# Fitting a helical minibinder to an Mrr domain protein

A phenylalanine on a target loop sits where two binder helices meet the target, close to hydrophobic strand residues and polar loops. The target is a type IV restriction endonuclease Mrr domain-containing protein from Bacteroidota, and the binder has 67 residues. All structures and outcomes here are computed, and none has been confirmed by experiment.

Target sequence: MNLSAIIELAYSCEKAKFSTLQFLTSYYQLEGKNMFKAAELAEINIQNFIGYAQSHIALATKLNTASIFENIDSSIVSFNPDYPIIQNIYKGLHKLTWQEFEEFCGTLLKKCFNAESVNISQKSNDGGVDFSAKVPFKNMYSLSPYGYVELFGQAKKYSGNVGRVDIDKFTAFANRQKRDNQYPAQLFIFCTTSDYIQSALDEISKNNFISLNGQQIAFLVFNQMKSIDFKGDDYLSTFIQ

Starting binder: DDDPFKSLEPLLRLIFFQSSGNFDGFYSNFKDIVKALYRHLKRETGEDISEEEVFERILEFIKEQRR

The predicted pose of the binder on its target:
């Protein structure tokens, strides 16, 4: 189905809920069918539409991202009112300058992951940032290596998907941080403003790395801003501050 | 509030979702975190607590934080 058409129909009016059959009829009319043909196609395809929407909801839950669909059954379809805001954050990630992206990564670690002692390196010439941080246990009163988790990572500002070569380079970076002893505990995270090809995801899983794509990052930013009751329109620039 | 791993909640939730919500996968992938928390708790409280008990405390914490 054409996602752009679904977005246009879902958010062009103030309604949060629609008749499932009427919504699908309007979808086919937007694709150029007359009323009779659109209604016929909607009746034929309503179960496929329900399955399509349900798979989007399930995938978003699995990936900890936002779905465009809130709920659907044979009578009613509803749409996530926060979806346009989250997509605007996502698109905004691609528009950050290099300095803004560095500041964003530091803020992401501090606000979304409770990181301290954040150190960000700009040595990467391939559109990335290397970082390290400490995430202390609550009520930490000593400098014990058992009192925090070390977080190491890279973040890439890409228009395209992260490939296996990028993860191979990250694996080398991660191996340079590893020690003979196991303390403090170490976590390794790769972040992108875009997404990953499957071979990159397979290598991430093999090495037990944590990964974030741009949609997951946008969802984290949205949730952080909601947790402080932000009411404005400029989520990303306010988040960075 | 009393849980020393509350600051790790965002990381623990991310690891949990990435493991498809399976705590066996969570434990298998991140044993070093459990061991670090175990030693932290023993140092802080001095109690005779096992790694398995620490894992159970993390499970209760995550269940309590579910929405």
């Amino acid at each position: 189905m054409n996602l752009s058409a679904i977005i246009e129909l879902a958010y062009s009016c103030e309604k949060a809920k629609f008749s499932t059959l009427q919504f699908l009829t309007s979808y086919y009319q937007l694709e150029g069918k007359n009323m009779f043909k659109a209604a016929e196609l909607a009746e034929i395809n309503i179960q496929n539409f329900i399955g399509y929407a349900q798979s989007h909801i399930a995938l978003a839950t699995k990936l900890n991202t936002a779905s465009i669909f809130e709920n659907i059954d044979s009578s009613i379809v509803s749409f996530n009112p926060d979806y346009p805001i989250i997509q605007n954050i996502y698109k905004g990630l691609h528009k950050l300058t290099w300095q803004e992206f560095e500041e964003f990564c530091g803020t992401l670690l501090k606000k979304c992951f409770n990181a301290e002692s954040v150190n960000i390196s700009q040595k990467s010439n391939d559109g990335g940032v290397d970082f390290s941080a400490k995430v202390p246990f609550k009520n930490m009163y000593s400098l014990s290596p058992y009192g925090y988790v070390e977080l190491f990572g890279q973040a890439k500002k890409y228009s395209g998907n992260v490939g296996r070569v990028d993860i191979d380079k990250f694996t080398a970076f991660a191996n340079r941080q590893k020690r003979d002893n196991q303390y403090p505990a170490q976590l390794f995270i790769f972040c992108t403003t875009s997404d990953y090809i499957q071979s990159a995801l397979d290598e991430i899983s093999k090495n037990n790395f944590i990964s974030l794509n741009g949609q997951q990052i946008a969802f984290l930013v949205f949730n952080q801003m909601k947790s402080i009751d932000f009411k404005g329109d400029d989520y990303l620039s306010t988040f960075i501050q | 509030d009393d849980d020393p791993f509350k600051s790790l909640e965002p990381l623990l939730r991310l690891i949990f979702f990435q493991s498809s919500g399976n705590f066996d996968g969570f434990y298998s992938n991140f044993k070093d975190i459990v061991k670090a928390l175990y030693r932290h708790l023993k140092r802080e409280t001095g109690e005779d607590i096992s790694e398995e008990e620490v894992f159970e405390r993390i499970l209760e914490f995550i269940k309590e934080q579910r929405r």

That phenylalanine is target Phe137. Binder Leu8 reaches it from helix 1, and Ala36, Leu37 and His40 from helix 2. Each mutant is made from the current lead, initially the starting binder, and compared with it.

## 1. Leucine 14 to phenylalanine, lysine 35 to arginine

Predicted binding is about the same, so neither mutation is kept. In helix 1, Leu14 rests against target Phe113, Ile210 and Leu212. The larger ring gives up Ile210 but reaches target Asn64, Gln216 and Leu220, apparently an even trade. In helix 2, arginine preserves lysine's charge and its contact with target Tyr183.

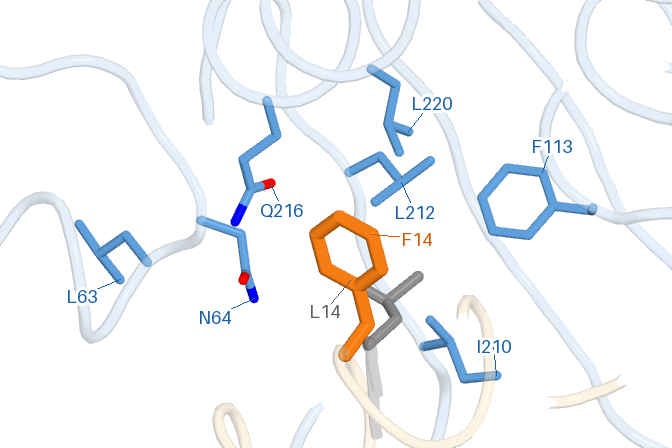
Leucine 14 (gray) to phenylalanine (orange), with target residues in blue, including Phe113, Ile210 and Leu212. Throughout, dashed lines are the polar contacts of just the one model drawn; the text follows the consensus of the predictions, so the two can differ.

## 2. Leucine 8 to asparagine, leucine 11 to lysine, arginine 39 to methionine

Predicted binding is much weaker, and the mutant cannot be placed reliably on the target. In the current lead, these helix 1 leucines together cover target Phe113, Val135, Phe137, Val149 and Leu151. Burying an amide and a charge on so oily a surface is probably costly. Replacing Arg39, which lies against target Tyr146 and Tyr183, may also contribute.

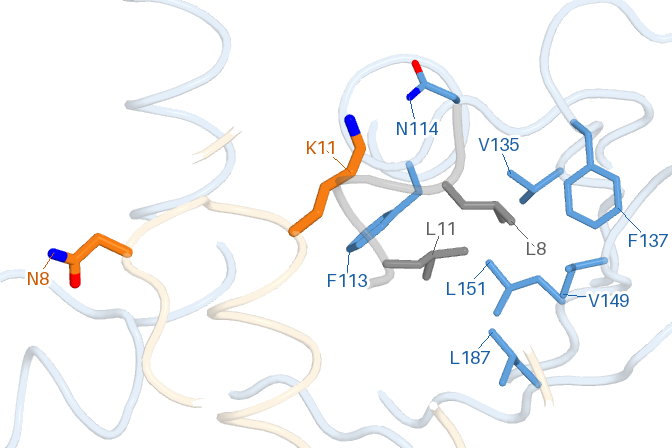
Leucine 11 to lysine and leucine 8 to asparagine, overlaid on the current lead's pose near target Val135, Phe137 and Val149.

## 3. Leucine 14 to isoleucine, lysine 35 to arginine, alanine 36 to proline, glutamate 44 to proline

This combination weakens predicted binding. The binder shifts, Ile14 loses target Leu212, and Arg35 has no stable partner. Position 36 leaves target Phe137 and Tyr183 for Pro184, while binder Pro44 meets target Tyr141. Proline cannot donate a helical backbone hydrogen bond, so two in helix 2 plausibly distort it.

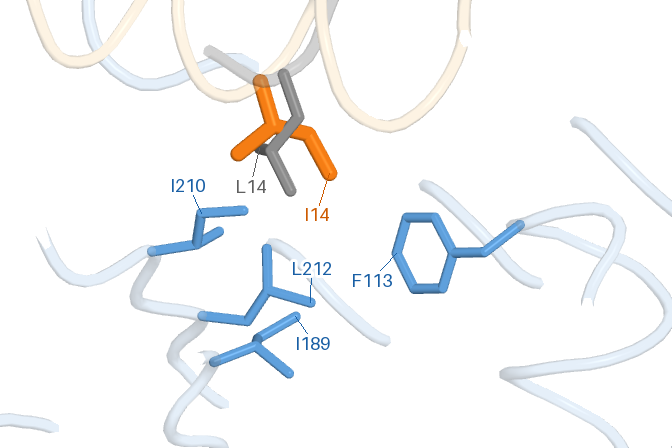
Leucine 14 to isoleucine, beside target Phe113, Ile210 and Leu212.

## 4. Serine 7 to aspartate, isoleucine 15 to leucine, asparagine 29 to aspartate, isoleucine 33 to leucine

Much weaker predicted binding follows, with no dependable bound structure. In the current lead, Ser7 hydrogen-bonds to the backbone of target Pro136 and Lys138, and Asn29 touches target Asn208. Aspartate brings a charge and no side-chain donor, which may suit neither site. The leucines could also fit differently at target Ile210 and Leu187, so the cause is unresolved.

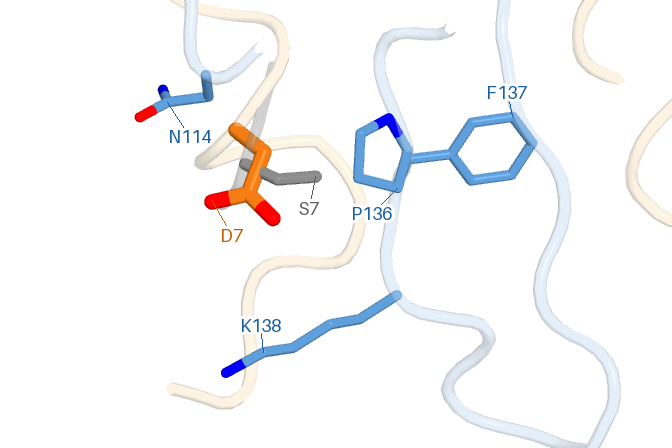
Serine 7 to aspartate, near target Asn114, Pro136 and Lys138.

## 5. Phenylalanine 17 to isoleucine, leucine 37 to phenylalanine, arginine 39 to tryptophan, histidine 40 to leucine

Predicted binding hardly moves, and the current lead stays. Ile17 still meets target Asn64. Both Phe37 and Leu40 remain on target Phe137, adding target Met140 and Tyr146 respectively, while Trp39 loses arginine's tyrosine contacts. Gains and losses may cancel.

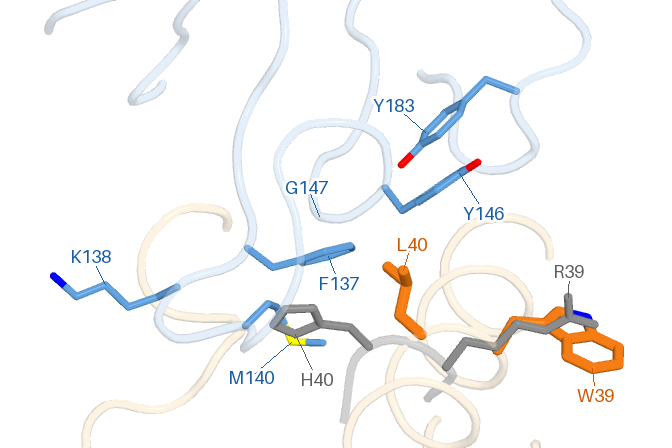
Histidine 40 to leucine and arginine 39 to tryptophan, with target Phe137, Tyr146 and Tyr183.

## 6. Aspartate 32 to lysine, histidine 40 to tyrosine

Predicted binding is stronger, and this mutant becomes the current lead. Asp32 in helix 2 only grazed the target. The longer lysine hydrogen-bonds to the backbone of target Gln186 and lies along Leu187. Binder Tyr40 keeps target Phe137 and exchanges Met140 for Lys138, Tyr146 and Gly147, suggesting that the larger ring fills this loop better.

Either mutation could drive the gain, which comes despite binder Pro4 and Ser7 losing hydrogen bonds to the backbone of target Lys138.

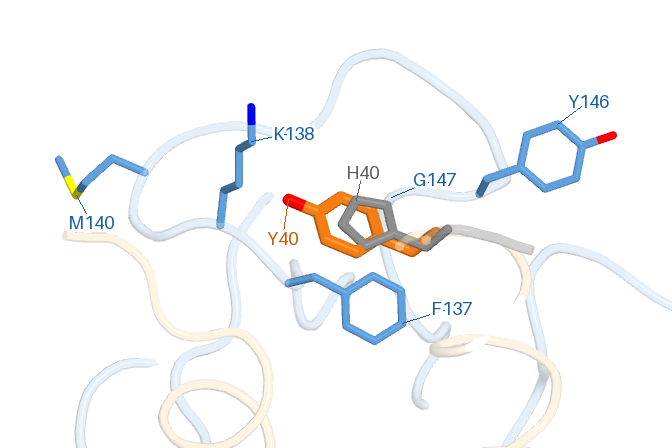
Histidine 40 to tyrosine, among target Phe137, Lys138, Met140 and Tyr146.

## 7. Leucine 11 to glutamine, aspartate 24 to threonine

The pair gives weaker predicted binding. Gln11 keeps leucine's contact with target Val135 and adds a hydrogen bond to its backbone, but the binder shifts and Ser7 loses its bond to target Asn114. Position 24 remains marginal. As with lysine earlier, a polar group at position 11 seems ill suited to the hydrophobic patch, even when it finds a partner.

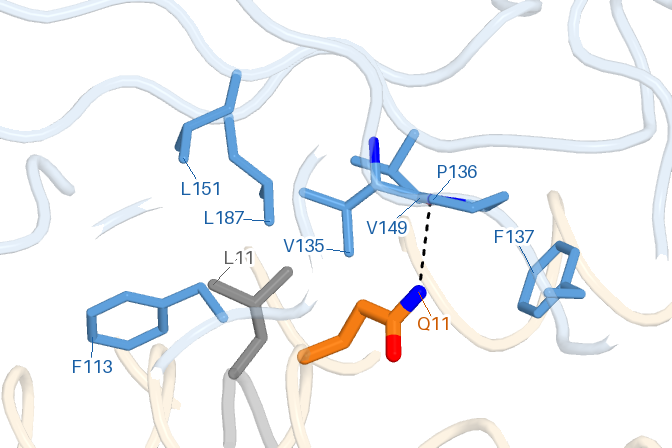
Leucine 11 to glutamine, near target Phe113, Val135 and Leu151.

## 8. Proline 4 to valine, glutamine 18 to threonine, arginine 39 to valine

Predicted binding is essentially unchanged, so nothing carries forward. Val4 only brushes target Phe137, and the shorter Thr18 drops glutamine's hydrogen bonds to target Ser211 and Gln216. Val39 still touches target Tyr146 and Tyr183, while binder Leu14 gains target Ile189. The lost bonds may be worth little, or may be compensated.

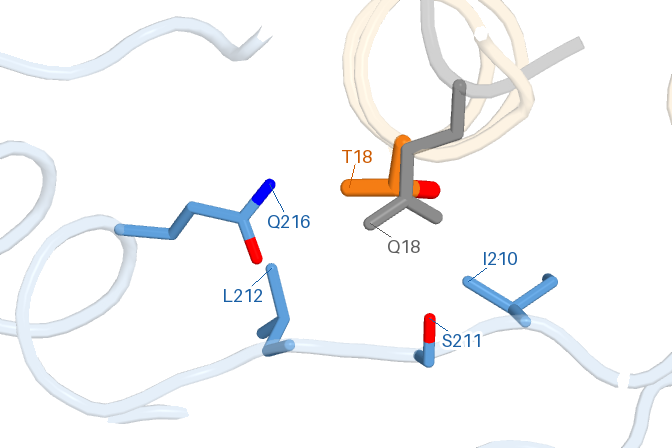
Glutamine 18 to threonine, beside target Ile210, Ser211 and Gln216.

## 9. Serine 7 to lysine, glutamine 18 to threonine, glycine 25 to methionine

Together these strengthen predicted binding, and all three enter the current lead. Lys7 keeps the backbone hydrogen bond to target Asn114, runs along Pro136 and Phe137, and bonds to Asn139. Thr18 trades hydrogen bonds for close contact with target Ile210 and Ser211. Met25, early in helix 2, meets target Ser205 in place of glycine's backbone bond to Asn208.

Thr18 also appeared in the neutral mutant 8, which hints that the added reach at position 7 or 25 matters more.

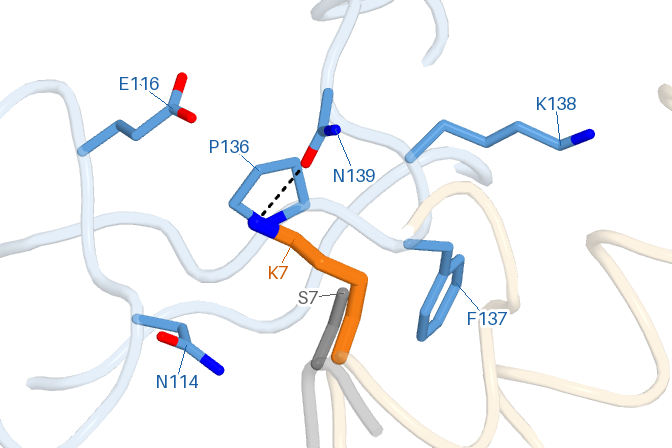
Serine 7 to lysine, with target Asn114, Pro136, Phe137 and Asn139.

## 10. Lysine 32 to asparagine, arginine 39 to phenylalanine

Here predicted binding is weaker. Asn32 loses lysine's hold on the target Gln186 backbone and Leu187, whereas Phe39 retains target Tyr146. The shorter side chain at 32 is the likelier cause, although binder Met25 also parts from target Ser205.

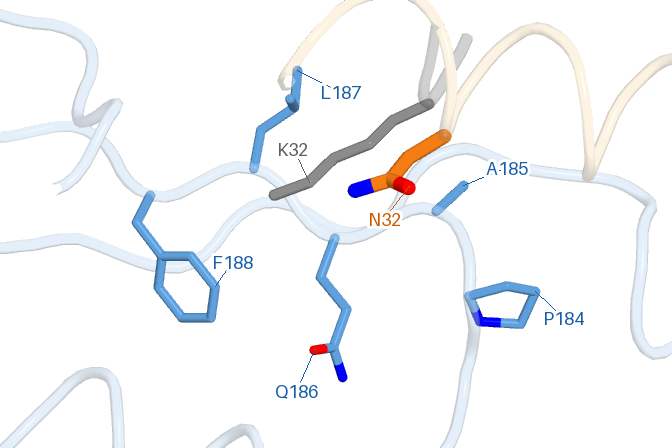
Lysine 32 to asparagine, beside target Ala185, Gln186 and Leu187.

## 11. Aspartate 3 to lysine, lysine 7 to arginine, phenylalanine 17 to asparagine

No clear change in predicted binding results, and the current lead stands. Arg7 keeps lysine's partners, adding a salt bridge to target Glu116 and a bond to the Pro136 backbone. Position 3 stays peripheral, and Asn17 still meets target Asn64. Exposed polar bonds compete with water, which may explain why the additions bring no net benefit.

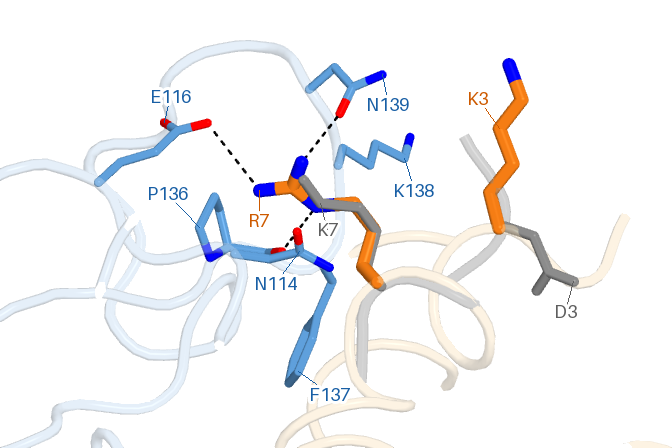
Lysine 7 to arginine and aspartate 3 to lysine, near target Glu116, Pro136 and Phe137.

## 12. Serine 20 to lysine, aspartate 24 to glycine, phenylalanine 26 to leucine, arginine 43 to phenylalanine

With stronger predicted binding, this mutant takes over as the current lead. Lys20, in the loop between the helices, settles against target Leu63, which serine scarcely reached. Gly24 remains marginal, position 26 has no lasting contact before or after, and Phe43 loses arginine's hydrogen bond to target Tyr146.

Farther away, binder Asp2 and Pro4 engage target Lys138, and Leu11 gains target Val149. The local contacts do not clearly explain the gain, and a subtle overall adjustment may contribute.

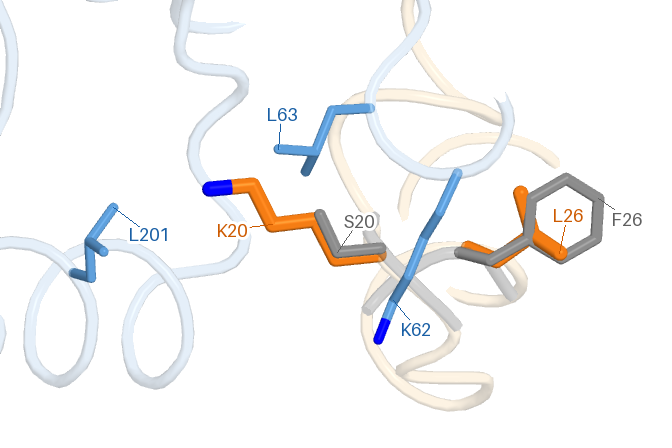
Serine 20 to lysine and phenylalanine 26 to leucine, with target Lys62, Leu63 and Leu201.

## 13. Aspartate 1 to methionine, phenylalanine 17 to asparagine

Binding is predicted to be weaker. Position 1 stays free of the target, and position 17 still touches target Asn64, so neither offers a direct explanation. Elsewhere, binder Asp2 and Pro4 lose contacts with target Lys138, and Lys20 moves from target Leu63 to Lys62. Since Asn17 was tolerated in mutant 11, these indirect changes may matter more.

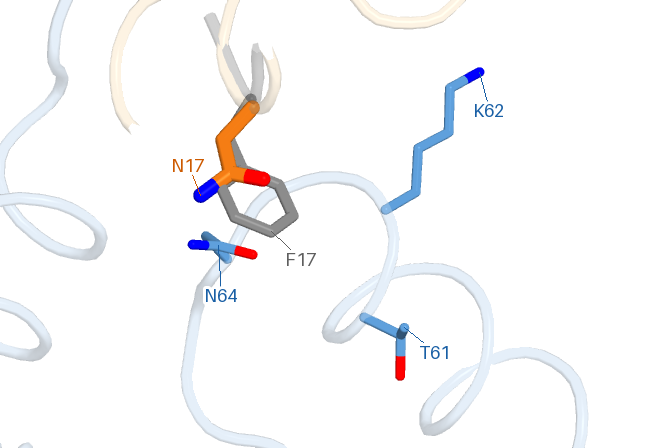
Phenylalanine 17 to asparagine, near target Thr61, Lys62 and Asn64.

## 14. Proline 10 to leucine, alanine 36 to tryptophan

Predicted binding becomes much weaker. Both residues actually touch more of the target: Leu10 adds Cys112 and Leu220 to Phe113, and Trp36 spreads beyond Phe137 and Tyr183 to Tyr146, Gln182, Pro184 and Ala185. However, binder Asp2 loses its bond to target Lys138, Leu11 leaves target Val149, and Lys7 loses the salt bridge to target Glu116 that it makes in the current lead. A bulky ring in alanine's space may unsettle the rest of the interface, though Leu10 could share the blame.

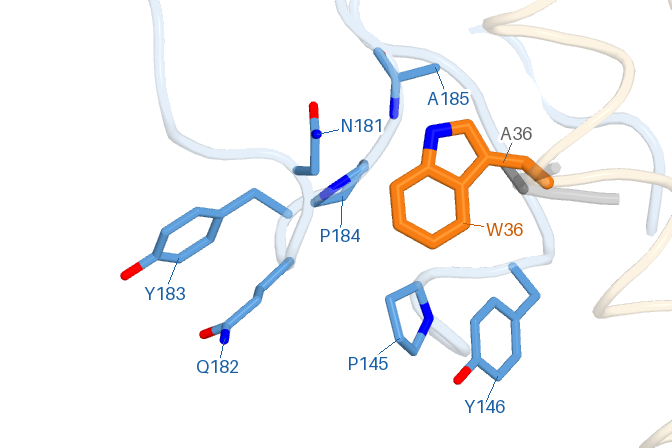
Alanine 36 to tryptophan, among target Tyr146, Gln182, Tyr183 and Pro184.

## 15. Asparagine 29 to serine, lysine 35 to arginine

The outcome is much weaker predicted binding. Asn29 lies against target Leu187 and hydrogen-bonds to the Asn208 backbone, whereas serine hardly reaches either. Neighbouring binder Ser28 also loses its bond to Asn208. New hydrogen bonds, including one from Arg35 to target Gln182, do not compensate. Arg35 was tolerated in mutant 1, so suspicion falls mainly on position 29.

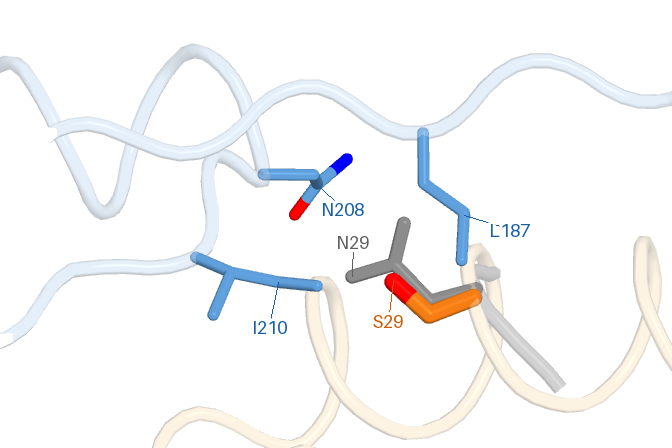
Asparagine 29 to serine, beside target Leu187, Asn208 and Ile210.

## What this target wants from a binder

The best design is mutant 12, which also carries the mutations of mutants 6 and 9. Its predicted binding is much stronger than the starting binder's, and its interface is modelled with confidence.

Final binder: DDDPFKKLEPLLRLIFFTSKGNFGMLYSNFKKIVKALYRYLKFETGEDISEEEVFERILEFIKEQRR

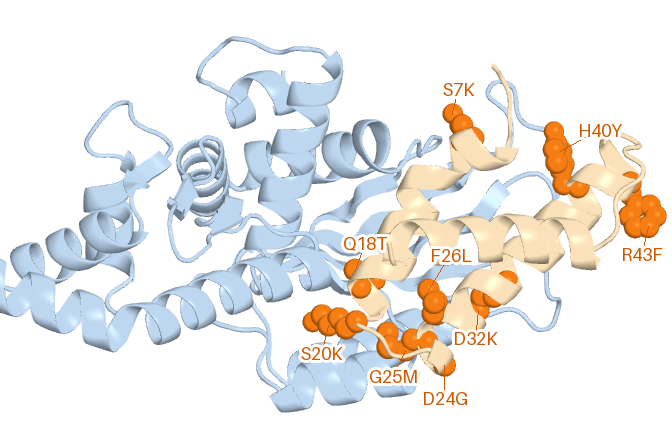
The final complex, with the target pale blue, the binder pale orange and side chains that differ from the start as orange spheres.

On helix 1, the predictions favor hydrophobic side chains at binder positions 8, 11, 14 and 15, covering the surface from target Phe137 and Val135 to Phe113 and Ile210. Position 7 suits a long, positive side chain that can reach target Glu116 and Asn139.

On helix 2, they favor Asn29 and Lys32, whose donors reach the target backbone at Asn208 and Gln186. A small Ala36 and an aromatic Tyr40 fit around target Phe137. Binder position 39 appears more tolerant.

The predictions argue against polar residues in the leucine patch, prolines within helix 2, bulk at position 36 and shorter side chains at 29 or 32. Every mutant combines mutations, so each of these preferences remains an inference.